Antibody Fv variants against a bacterial stress responsive A/B barrel domain

The binder covered a largely nonpolar surface of a bacterial stress responsive A/B barrel domain, made up of helical segments, the short loop joining them and the neighboring β-strands. It was an antibody Fv whose heavy chain lay against the helices and loop, while its light chain reached from the helices to the strands.

Target sequence: MIRHMLLVRWKPEFPEAQRQDWLDKVRALPEKIETIRSLSVGADVLDGQRSWDHGLVADFDSLDDVRAYAVHPDHLPLIAISGPNTEAMASVDFTI

Starting Fv: VH: QVQLVQSGAEVKKPGSSVKVSCKASGGSFRDTNIHWVRQAPGQGLEWMGIIFIFSGFTYYNQRFKGRVTITADESTSTAYMELSSLRSEDTAVYYCARPGESSALKLTLAVWGQGTLVTVSS VL: DIVMTQTPLSLSVTPGQPASISCRSSQSLVNWFGFKLLHWYLQKPGQSPQLLIYEVSNRASGVPDRFSGSGSGTDFTLKISRVEAEDVGVYYCMQSLGIPYTFGQGTKLEIK

Predicted starting complex, target first:
């Protein structure tokens, strides 16, 4: 089983309402993408020196399922929204 | 088998607009994205923008400064690209393109229309 | 925007001889899912571009095995082991890591 973890830092000019819409749509992805075993996404609540803006954790049965998720028609528009509006992203995918 | 068929060549005057159509057949139109790419005579390929059919989300290359609009009609499986405030520099062949159906081809431009020549002359 | 730089811009090759085209990106083309989002296209005279190689090294359907791609990070190479007359045209690399998608300048391949 593969755990996908993502950290997002938004560009300052990306409005809070649009950040929330993105979060809501990402949170709904398991209803549309059967290969997602679990998904959690949320805003940072610590506001610490090393804090990012948002975090996502998702679990998949295999690396092939992670790759299918990456190009899924319900996921691609959300990547198109986040890509131009993020200052930085970081991720790790590991076996559990 | 997926195909893209574009509208015919057009001759336009500076300052006018052009709307090129791209009719898709085969594959899933709803689940795809349609890109527009142009090529001026003797020049390279220039990506203009994208529409995701399902969501209606669009993104345009900033080099066009808001002159490009991309739309789609699911009932006819047709995408459209409109370029406004035409200049002589907009003379080019305009292509529509989309990804392939397999997961390996989803981040490519595997299928291309035949191209539409738009000539802008006074 | 991610800048794609091709070399050479023009190449004249005797039939049966090898050819090599370089493409360099201004940043890594590996996305957060491990996809290597560098593709090669061939535009034959008077035709639309056609996908030749996807994700660095995978041949598209119907592409002869004399075409091969390699590379990593920011440096990529398309090779033709034995050039044939039907290989004439302009070769483009393209990145799909981010929108806008961007192409190299193109490499015109001619037979001498």
């Amino acid at each position: 089983m593969i755990r996908h973890m993502l950290l997002v830092r938004w560009k300052p000019e990306f409005p809070e309402a649009q950040r929330q819409d993105w979060l809501d749509k990402v949170r709904a992805l398991p209803e549309k993408i059967e290969t997602i075993r679990s998904l959690s996404v949320g805003a940072d609540v610590l506001d610490g020196q090393r804090s990012w803006d948002h975090g996502l954790v998702a679990d998949f049965d295999s690396l092939d399922d992670v790759r299918a998720y990456a190009v899924h028609p319900d996921h691609l528009p959300l990547i198109a929204i986040s890509g131009p509006n993020t200052e930085a992203m970081a991720s790790v995918d590991f076996t559990i | 088998q997926v195909q893209l068929v574009q509208s015919g060549a057009e001759v336009k005057k500076p300052g006018s607009s052009v709307k090129v159509s791209c009719k898709a057949s085969g594959g899933s139109f709803r689940d795809t994205n349609i890109h527009w790419v142009r090529q001026a005579p003797g020049q390279g390929l220039e990506w203009m923008g994208i529409i995701f059919i399902f969501s209606g989300f669009t993104y345009y290359n900033q080099r066009f400064k808001g002159r490009v609009t991309i739309t789609a009609d699911e009932s006819t499986s047709t995408a459209y690209m409109e370029l406004s405030s035409l200049r002589s520099e907009d003379t080019a062949v305009y292509y529509c393109a989309r990804p392939g159906e397999s997961s390996a081809l989803k981040l490519t431009l595997a299928v291309w229309g035949q191209g539409t020549l738009v000539t802008v002359s006074s | 925007d991610i800048v794609m730089t091709q070399t050479p811009l023009s190449l004249s090759v005797t039939p049966g001889q090898p050819a090599s085209i370089s493409c360099r990106s201004s940043q890594s083309l590996v996305n957060w899912f491990g996809f290597k989002l560098l593709h090669w296209y061939l535009q034959k005279p008077g035709q639309s571009p056609q996908l030749l190689i996807y994700e660095v090294s995978n041949r598209a359907s119907g592409v002869p095995d004399r075409f091969s791609g390699s590379g990593s990070g920011t440096d990529f190479t398309l090779k033709i082991s034995r050039v044939e007359a039907e290989d004439v045209g302009v070769y483009y690399c393209m990145q799909s890591l981010g929108i806008p998608y961007t192409f190299g300048q193109g490499t015109k391949l001619e037979i001498k």

Residues were numbered sequentially along each chain, not by an antibody convention. All structures were computed, and each edit's effect was deduced from how a predictive model rated the interface, with nothing measured. Every mutant was made from, and compared with, the best design up to that point, called the parent sequence.

1. Heavy Phe57Ile replaced a CDR-H2 ring that rested on target Ile81. Predicted binding stayed about the same, and the parent sequence was retained. The isoleucine only grazed target Pro77, but heavy Tyr59 gained a contact with target Ala80, which may have offset the loss of the ring.

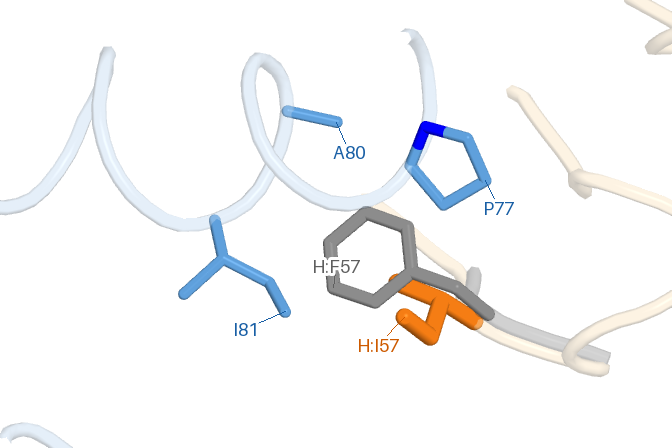
Heavy Phe57Ile is shown with the old side chain in gray, the new one in orange, and target Pro77, Ala80 and Ile81 in blue. Only one of the repeated predictions is pictured each time, with dashes for its possible hydrogen bonds; the description keeps to bonds found in a majority of the models.

2. Heavy Phe52Val shortened a CDR-H2 side chain that lay across target Leu76 and Pro77. By the model, this mutant was less likely to bind, and it was dropped. The complex could not be placed with confidence, but valine was plausibly too short to cover the same nonpolar patch.

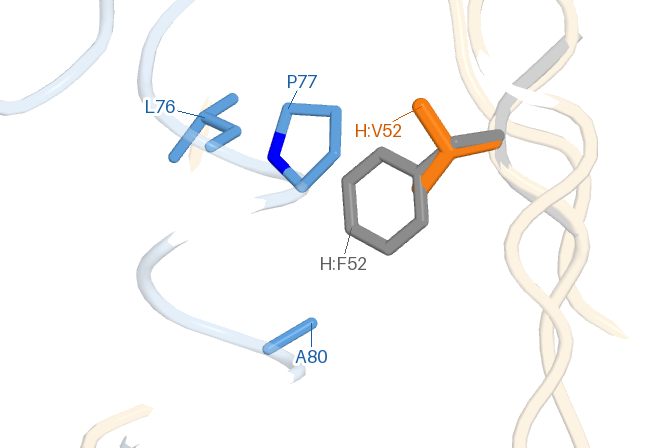
Heavy Phe52Val is overlaid on the parent pose beside target Leu76, Pro77 and Ala80.

3. Heavy Tyr59Leu changed a CDR-H2 residue that had no consistent contact with the target. The edit was expected to reduce affinity and was not kept. No reliable binding geometry emerged, and the contacts of the parent sequence did not explain the loss.

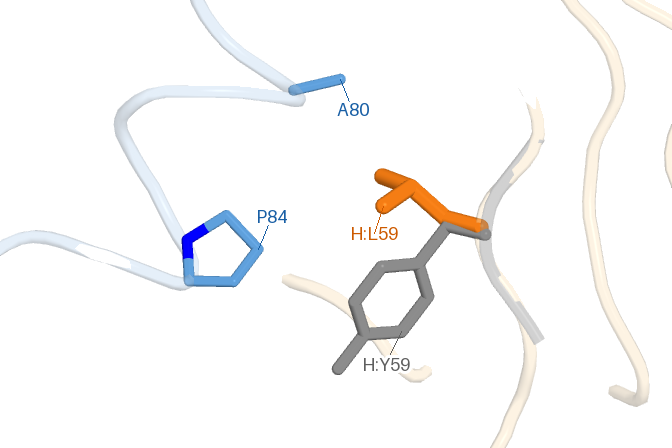
Heavy Tyr59Leu is overlaid on the parent pose near target Ala80 and Pro84.

4. Heavy Lys106Gly was combined with light Trp32Leu. The lysine, in CDR-H3, had leaned on target Val71; the tryptophan, in CDR-L1, had met target Leu6, Ile79 and Met89 and formed a backbone hydrogen bond with target Ser91. Together the edits were predicted to diminish binding greatly, and both were discarded. The model found no convincing pose. Glycine may have cost a contact and loosened its loop, but its effect could not be separated from that of the leucine.

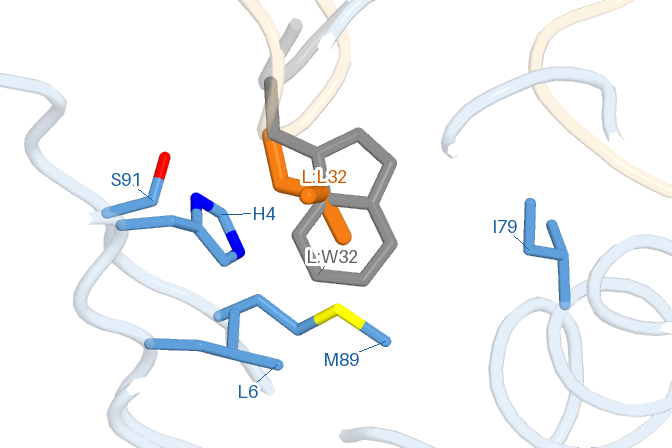
Light Trp32Leu appears with target His4, Leu6, Ile79, Met89 and Ser91.

5. Heavy Ser55Phe put an aromatic ring in CDR-H2 where serine had just brushed target Pro77. The model judged the mutant far less likely to bind, so serine stayed. Although the new complex was too uncertain to interpret, a bulky nonpolar group may have fitted poorly beside the target loop, where a small hydroxyl could remain hydrated.

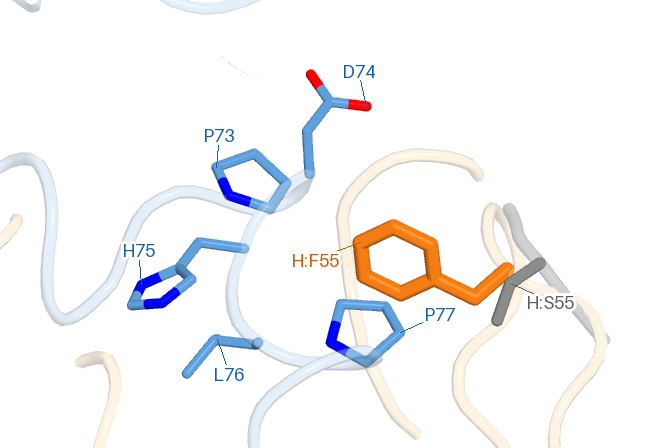
Heavy Ser55Phe is superimposed on the parent pose alongside target Pro73 through Pro77.

6. Heavy Phe52Asp introduced a carboxylate in place of the ring covering target Leu76 and Pro77. Reduced affinity was expected, and the edit was set aside. Its contacts could not be assigned reliably. A charge would be costly to bury there, but since valine had also fared worse, the loss of the broad ring was the simpler explanation for both.

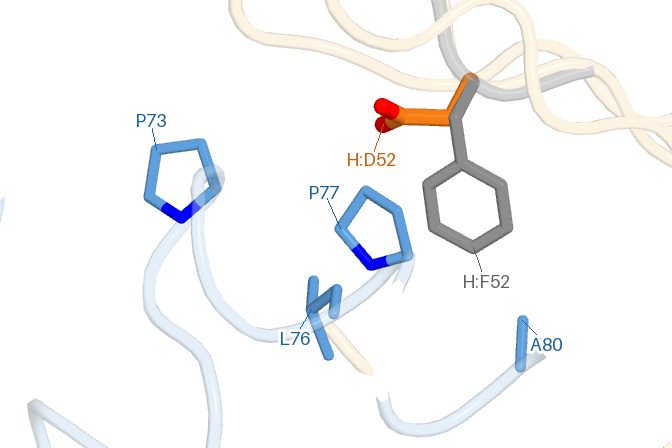
Heavy Phe52Asp is superimposed on the parent pose with target Pro73, Leu76, Pro77 and Ala80.

7. Heavy Tyr59Arg came together with light Phe33Tyr. The heavy tyrosine lacked a steady target partner, whereas the light phenylalanine, in CDR-L1, sat among target His4, Val66, Tyr69, Ala70 and His75. The pair was predicted to diminish binding sharply and was rejected. No dependable pose remained. An added hydroxyl might have been hard to accommodate in that pocket, but replacing heavy Tyr59 had already proved unfavorable, so either edit could have contributed.

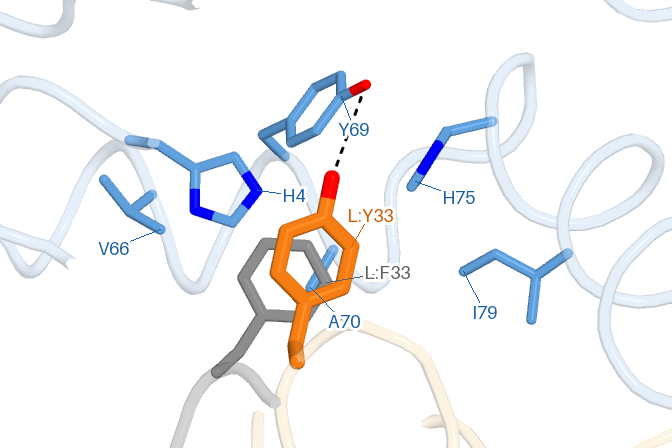
Light Phe33Tyr is drawn among target His4, Val66, Tyr69, Ala70, His75 and Ile79.

8. Light Trp32Ile exchanged the tryptophan that touched target Leu6, Ile79, Met89 and Ser91 for a compact, branched residue. This edit was expected to enhance affinity greatly, and the mutant became the parent sequence. Isoleucine kept only the contact with target Leu6, and the hydrogen bond was gone, so the contacts alone did not explain the gain. Perhaps the smaller side chain let CDR-L1 settle more comfortably against the strands. If so, the poor showing of mutant 4 reflected either leucine's different shape or the accompanying glycine.

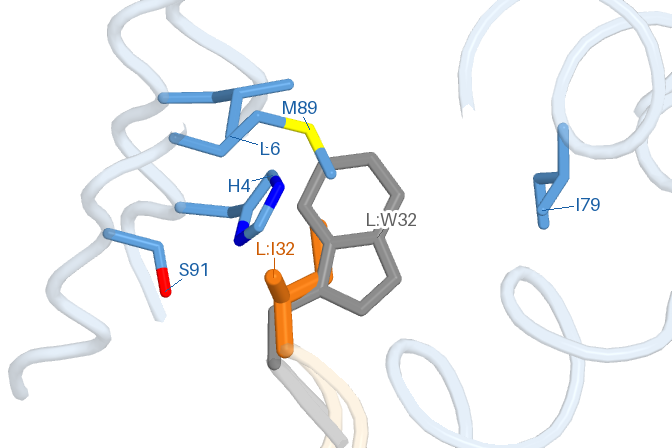
Light Trp32Ile appears with target His4, Leu6, Ile79, Met89 and Ser91.

9. Heavy Asn33Val altered a CDR-H1 residue that made only glancing contact with target Leu76. The mutant was much less likely to bind, by the model, and asparagine was retained. The Fv no longer had a well-defined placement. So faint a contact could hardly account for the loss; the amide may instead have helped to organize the antibody's own loops.

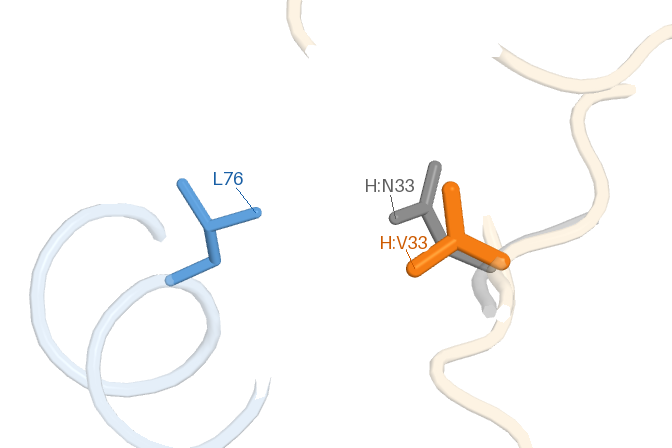
Heavy Asn33Val is shown next to target Leu76.

10. Heavy Phe57Ile was made again, now in a parent sequence where the ring lay on both target Ala80 and Ile81. This time it was predicted to diminish binding, and phenylalanine stayed. Isoleucine rested on target Pro77 instead, and no compensating contact from heavy Tyr59 appeared. The ring had apparently become more valuable, illustrating how an edit's effect can depend on the rest of the sequence.

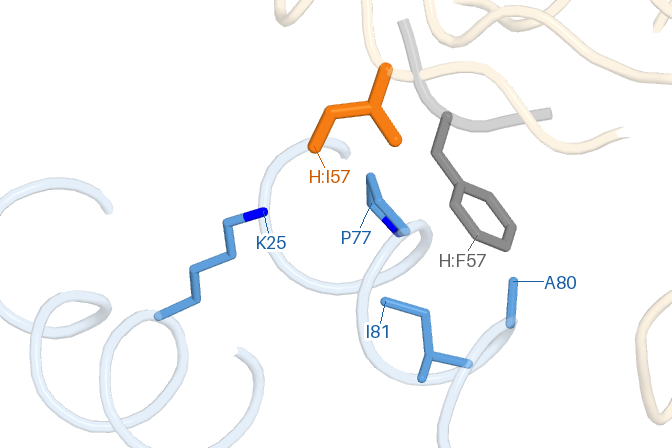
Heavy Phe57Ile is drawn with target Lys25, Pro77, Ala80 and Ile81.

11. Light Gly98Leu added a side chain at a CDR-L3 position that had made no lasting contact with the target. The model found this mutant more likely to bind, and it became the parent sequence. The leucine settled against target Gly83. Because glycine leaves the backbone of a helix exposed, a nonpolar side chain could probably approach closely there and extend the interface.

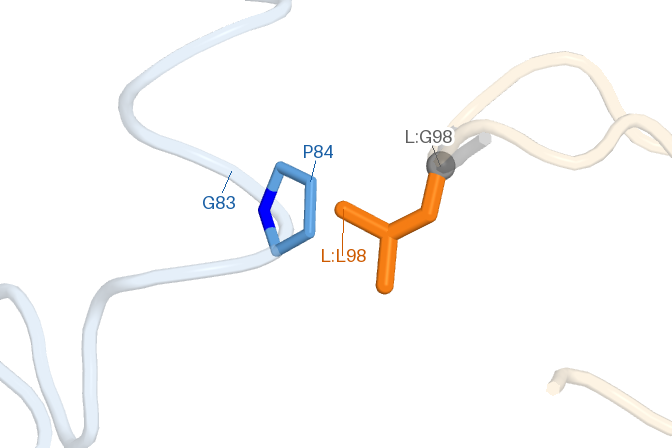
Light Gly98Leu is shown beside target Gly83 and Pro84.

12. Heavy Ser55Leu placed an aliphatic side chain where serine skimmed target Pro77. A large reduction in affinity was expected, and the edit was discarded. Leucine did make fuller contact with that proline, so added contact was no guarantee of improvement. Taken with the phenylalanine mutant, this suggested that the position suited a small or polar residue.

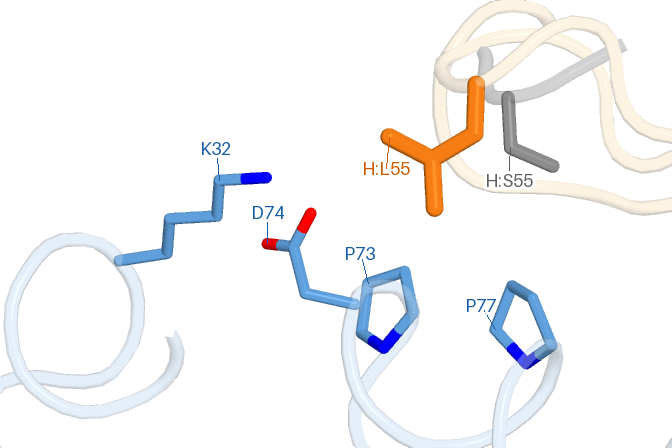
Heavy Ser55Leu appears with target Lys32, Pro73, Asp74 and Pro77.

13. Light Phe33Leu removed the ring enclosed by target His4, Val66, Tyr69, Ala70 and His75. It was predicted to diminish binding severely and was not carried forward. Leucine retained only target Ala70; nearby, light Ile32 gained target Met89, while light Phe35 lost target Val71. Hydrophobicity alone seemed insufficient, probably because a pocket lined with histidine and tyrosine rings favored a flat aromatic partner.

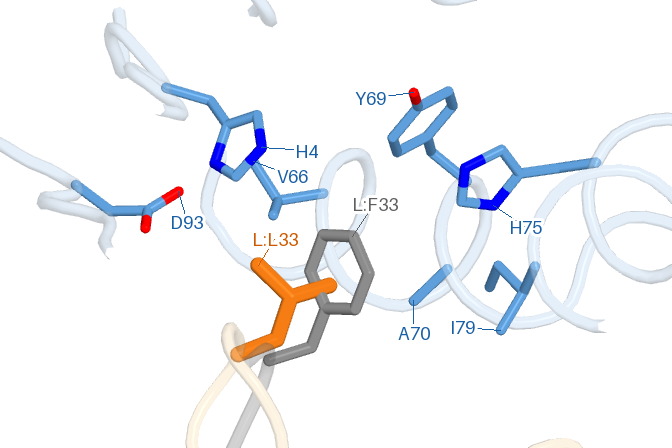
Light Phe33Leu is drawn among target His4, Val66, Tyr69, Ala70, His75, Ile79 and Asp93.

14. Light Phe35Glu was paired with light Ile99Val. The CDR-L1 phenylalanine had covered target Arg67, Ala70 and Val71, and the CDR-L3 isoleucine had touched target Ala80. By the model, the double mutant was far less likely to bind, and neither edit was kept. Its pose was uncertain. Any attraction between glutamate and target Arg67 was presumably outweighed by lost nonpolar packing at one or both positions.

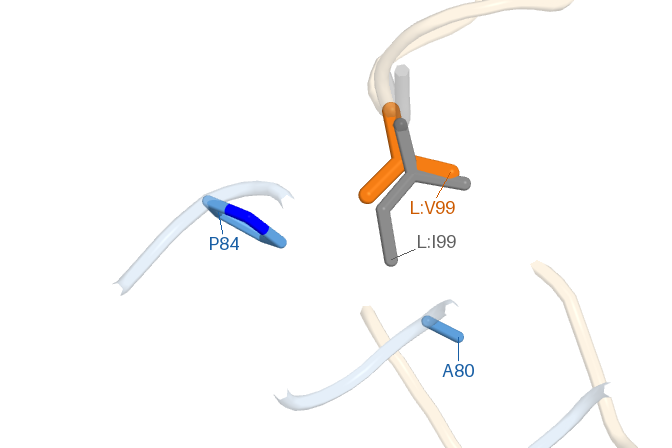
Light Ile99Val is overlaid on the parent pose near target Ala80 and Pro84.

15. Heavy Phe54Ser and heavy Ser103Ile changed two peripheral residues, the first grazing target Asp74 from CDR-H2 and the second grazing target Val71 from CDR-H3. The combination was predicted to boost binding, and both edits entered the parent sequence. Heavy Ile103 lay against target Arg67, Ala68 and Val71, while heavy Ser54 lightly touched target Pro73 and Asp74. Better coverage of the helix and a polar neighbor for the aspartate were both plausible benefits, but neither edit was tested alone.

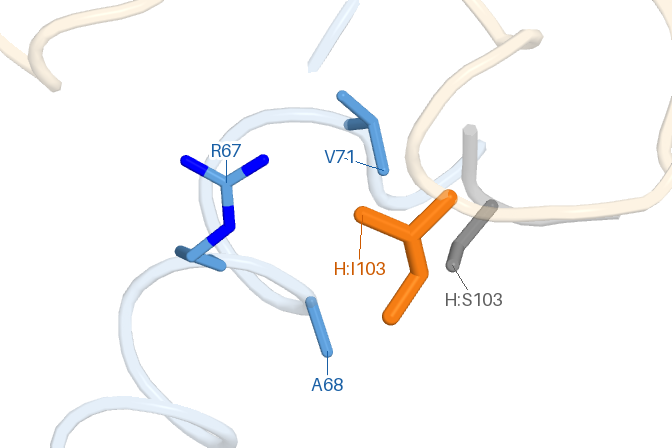
Heavy Ser103Ile is shown with target Arg67, Ala68 and Val71.

16. Light Phe33Ser substituted a small polar residue for the ring held by target His4, Val66, Tyr69, Ala70 and His75. The edit was expected to reduce affinity greatly, and the parent sequence stood. Serine scarcely reached target Ala70, heavy Ile103 lost target Arg67, and light Phe35 lost target Ala70. As with leucine, the effects spread beyond the pocket, suggesting that the ring also helped to seat the surrounding loops.

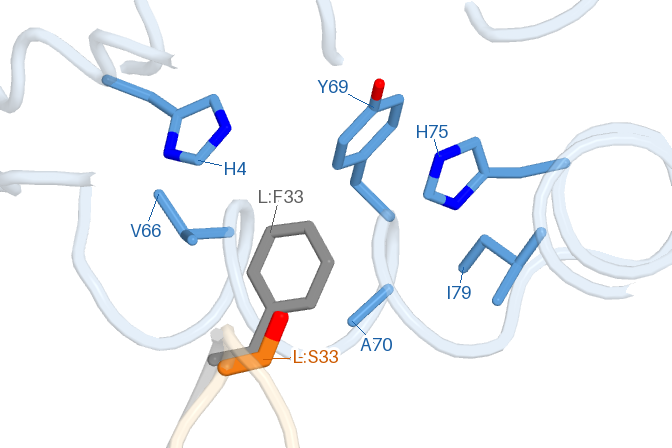
Light Phe33Ser is drawn among target His4, Val66, Tyr69, Ala70, His75 and Ile79.

The best design was mutant 15, which carried light Trp32Ile, light Gly98Leu, heavy Phe54Ser and heavy Ser103Ile. By the model, it was far more likely to bind than the starting Fv, and its interface was predicted with confidence.

Final Fv: VH: QVQLVQSGAEVKKPGSSVKVSCKASGGSFRDTNIHWVRQAPGQGLEWMGIIFISSGFTYYNQRFKGRVTITADESTSTAYMELSSLRSEDTAVYYCARPGESIALKLTLAVWGQGTLVTVSS VL: DIVMTQTPLSLSVTPGQPASISCRSSQSLVNIFGFKLLHWYLQKPGQSPQLLIYEVSNRASGVPDRFSGSGSGTDFTLKISRVEAEDVGVYYCMQSLLIPYTFGQGTKLEIK

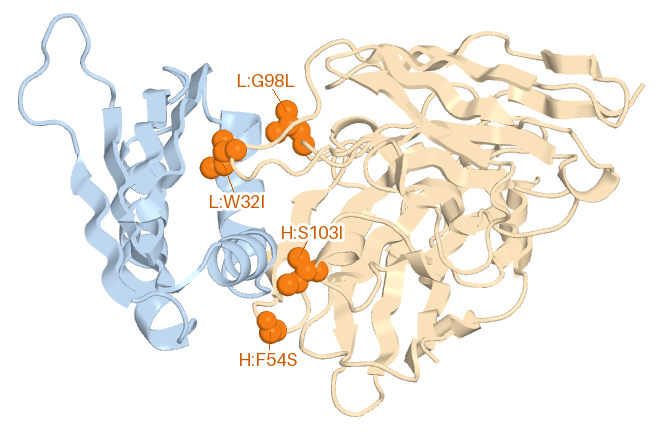
The whole final complex is shown with the target in pale blue, the binder in pale orange and the side chains that differ from the start as orange spheres.

Against this target, the predictions favored aromatic anchors surrounded by aliphatic packing. Light Phe33 filled the pocket formed by target His4, Val66, Tyr69, Ala70 and His75, where neither leucine nor serine could replace it. Heavy Phe52 and Phe57 together covered target Leu76, Pro77, Ala80 and Ile81, and rings were preferred at both, though at heavy 57 this depended on the background. Isoleucine was strongly favored over tryptophan at light 32, facing target Leu6, and leucine was preferred to glycine at light 98, facing target Gly83.

Heavy Ile103, on the helix around target Val71, was favored jointly with heavy Ser54. Light Phe35 and heavy Lys106 and Leu107 shared that helix, while heavy Asp31 met target Pro73 and light Ile99 met target Ala80, although none of these was examined singly. The predictions argued against shrinking the aromatic anchors, placing bulky nonpolar residues at heavy 55, or exchanging heavy Asn33 and Tyr59 for aliphatic residues, however little those two appeared to touch the target.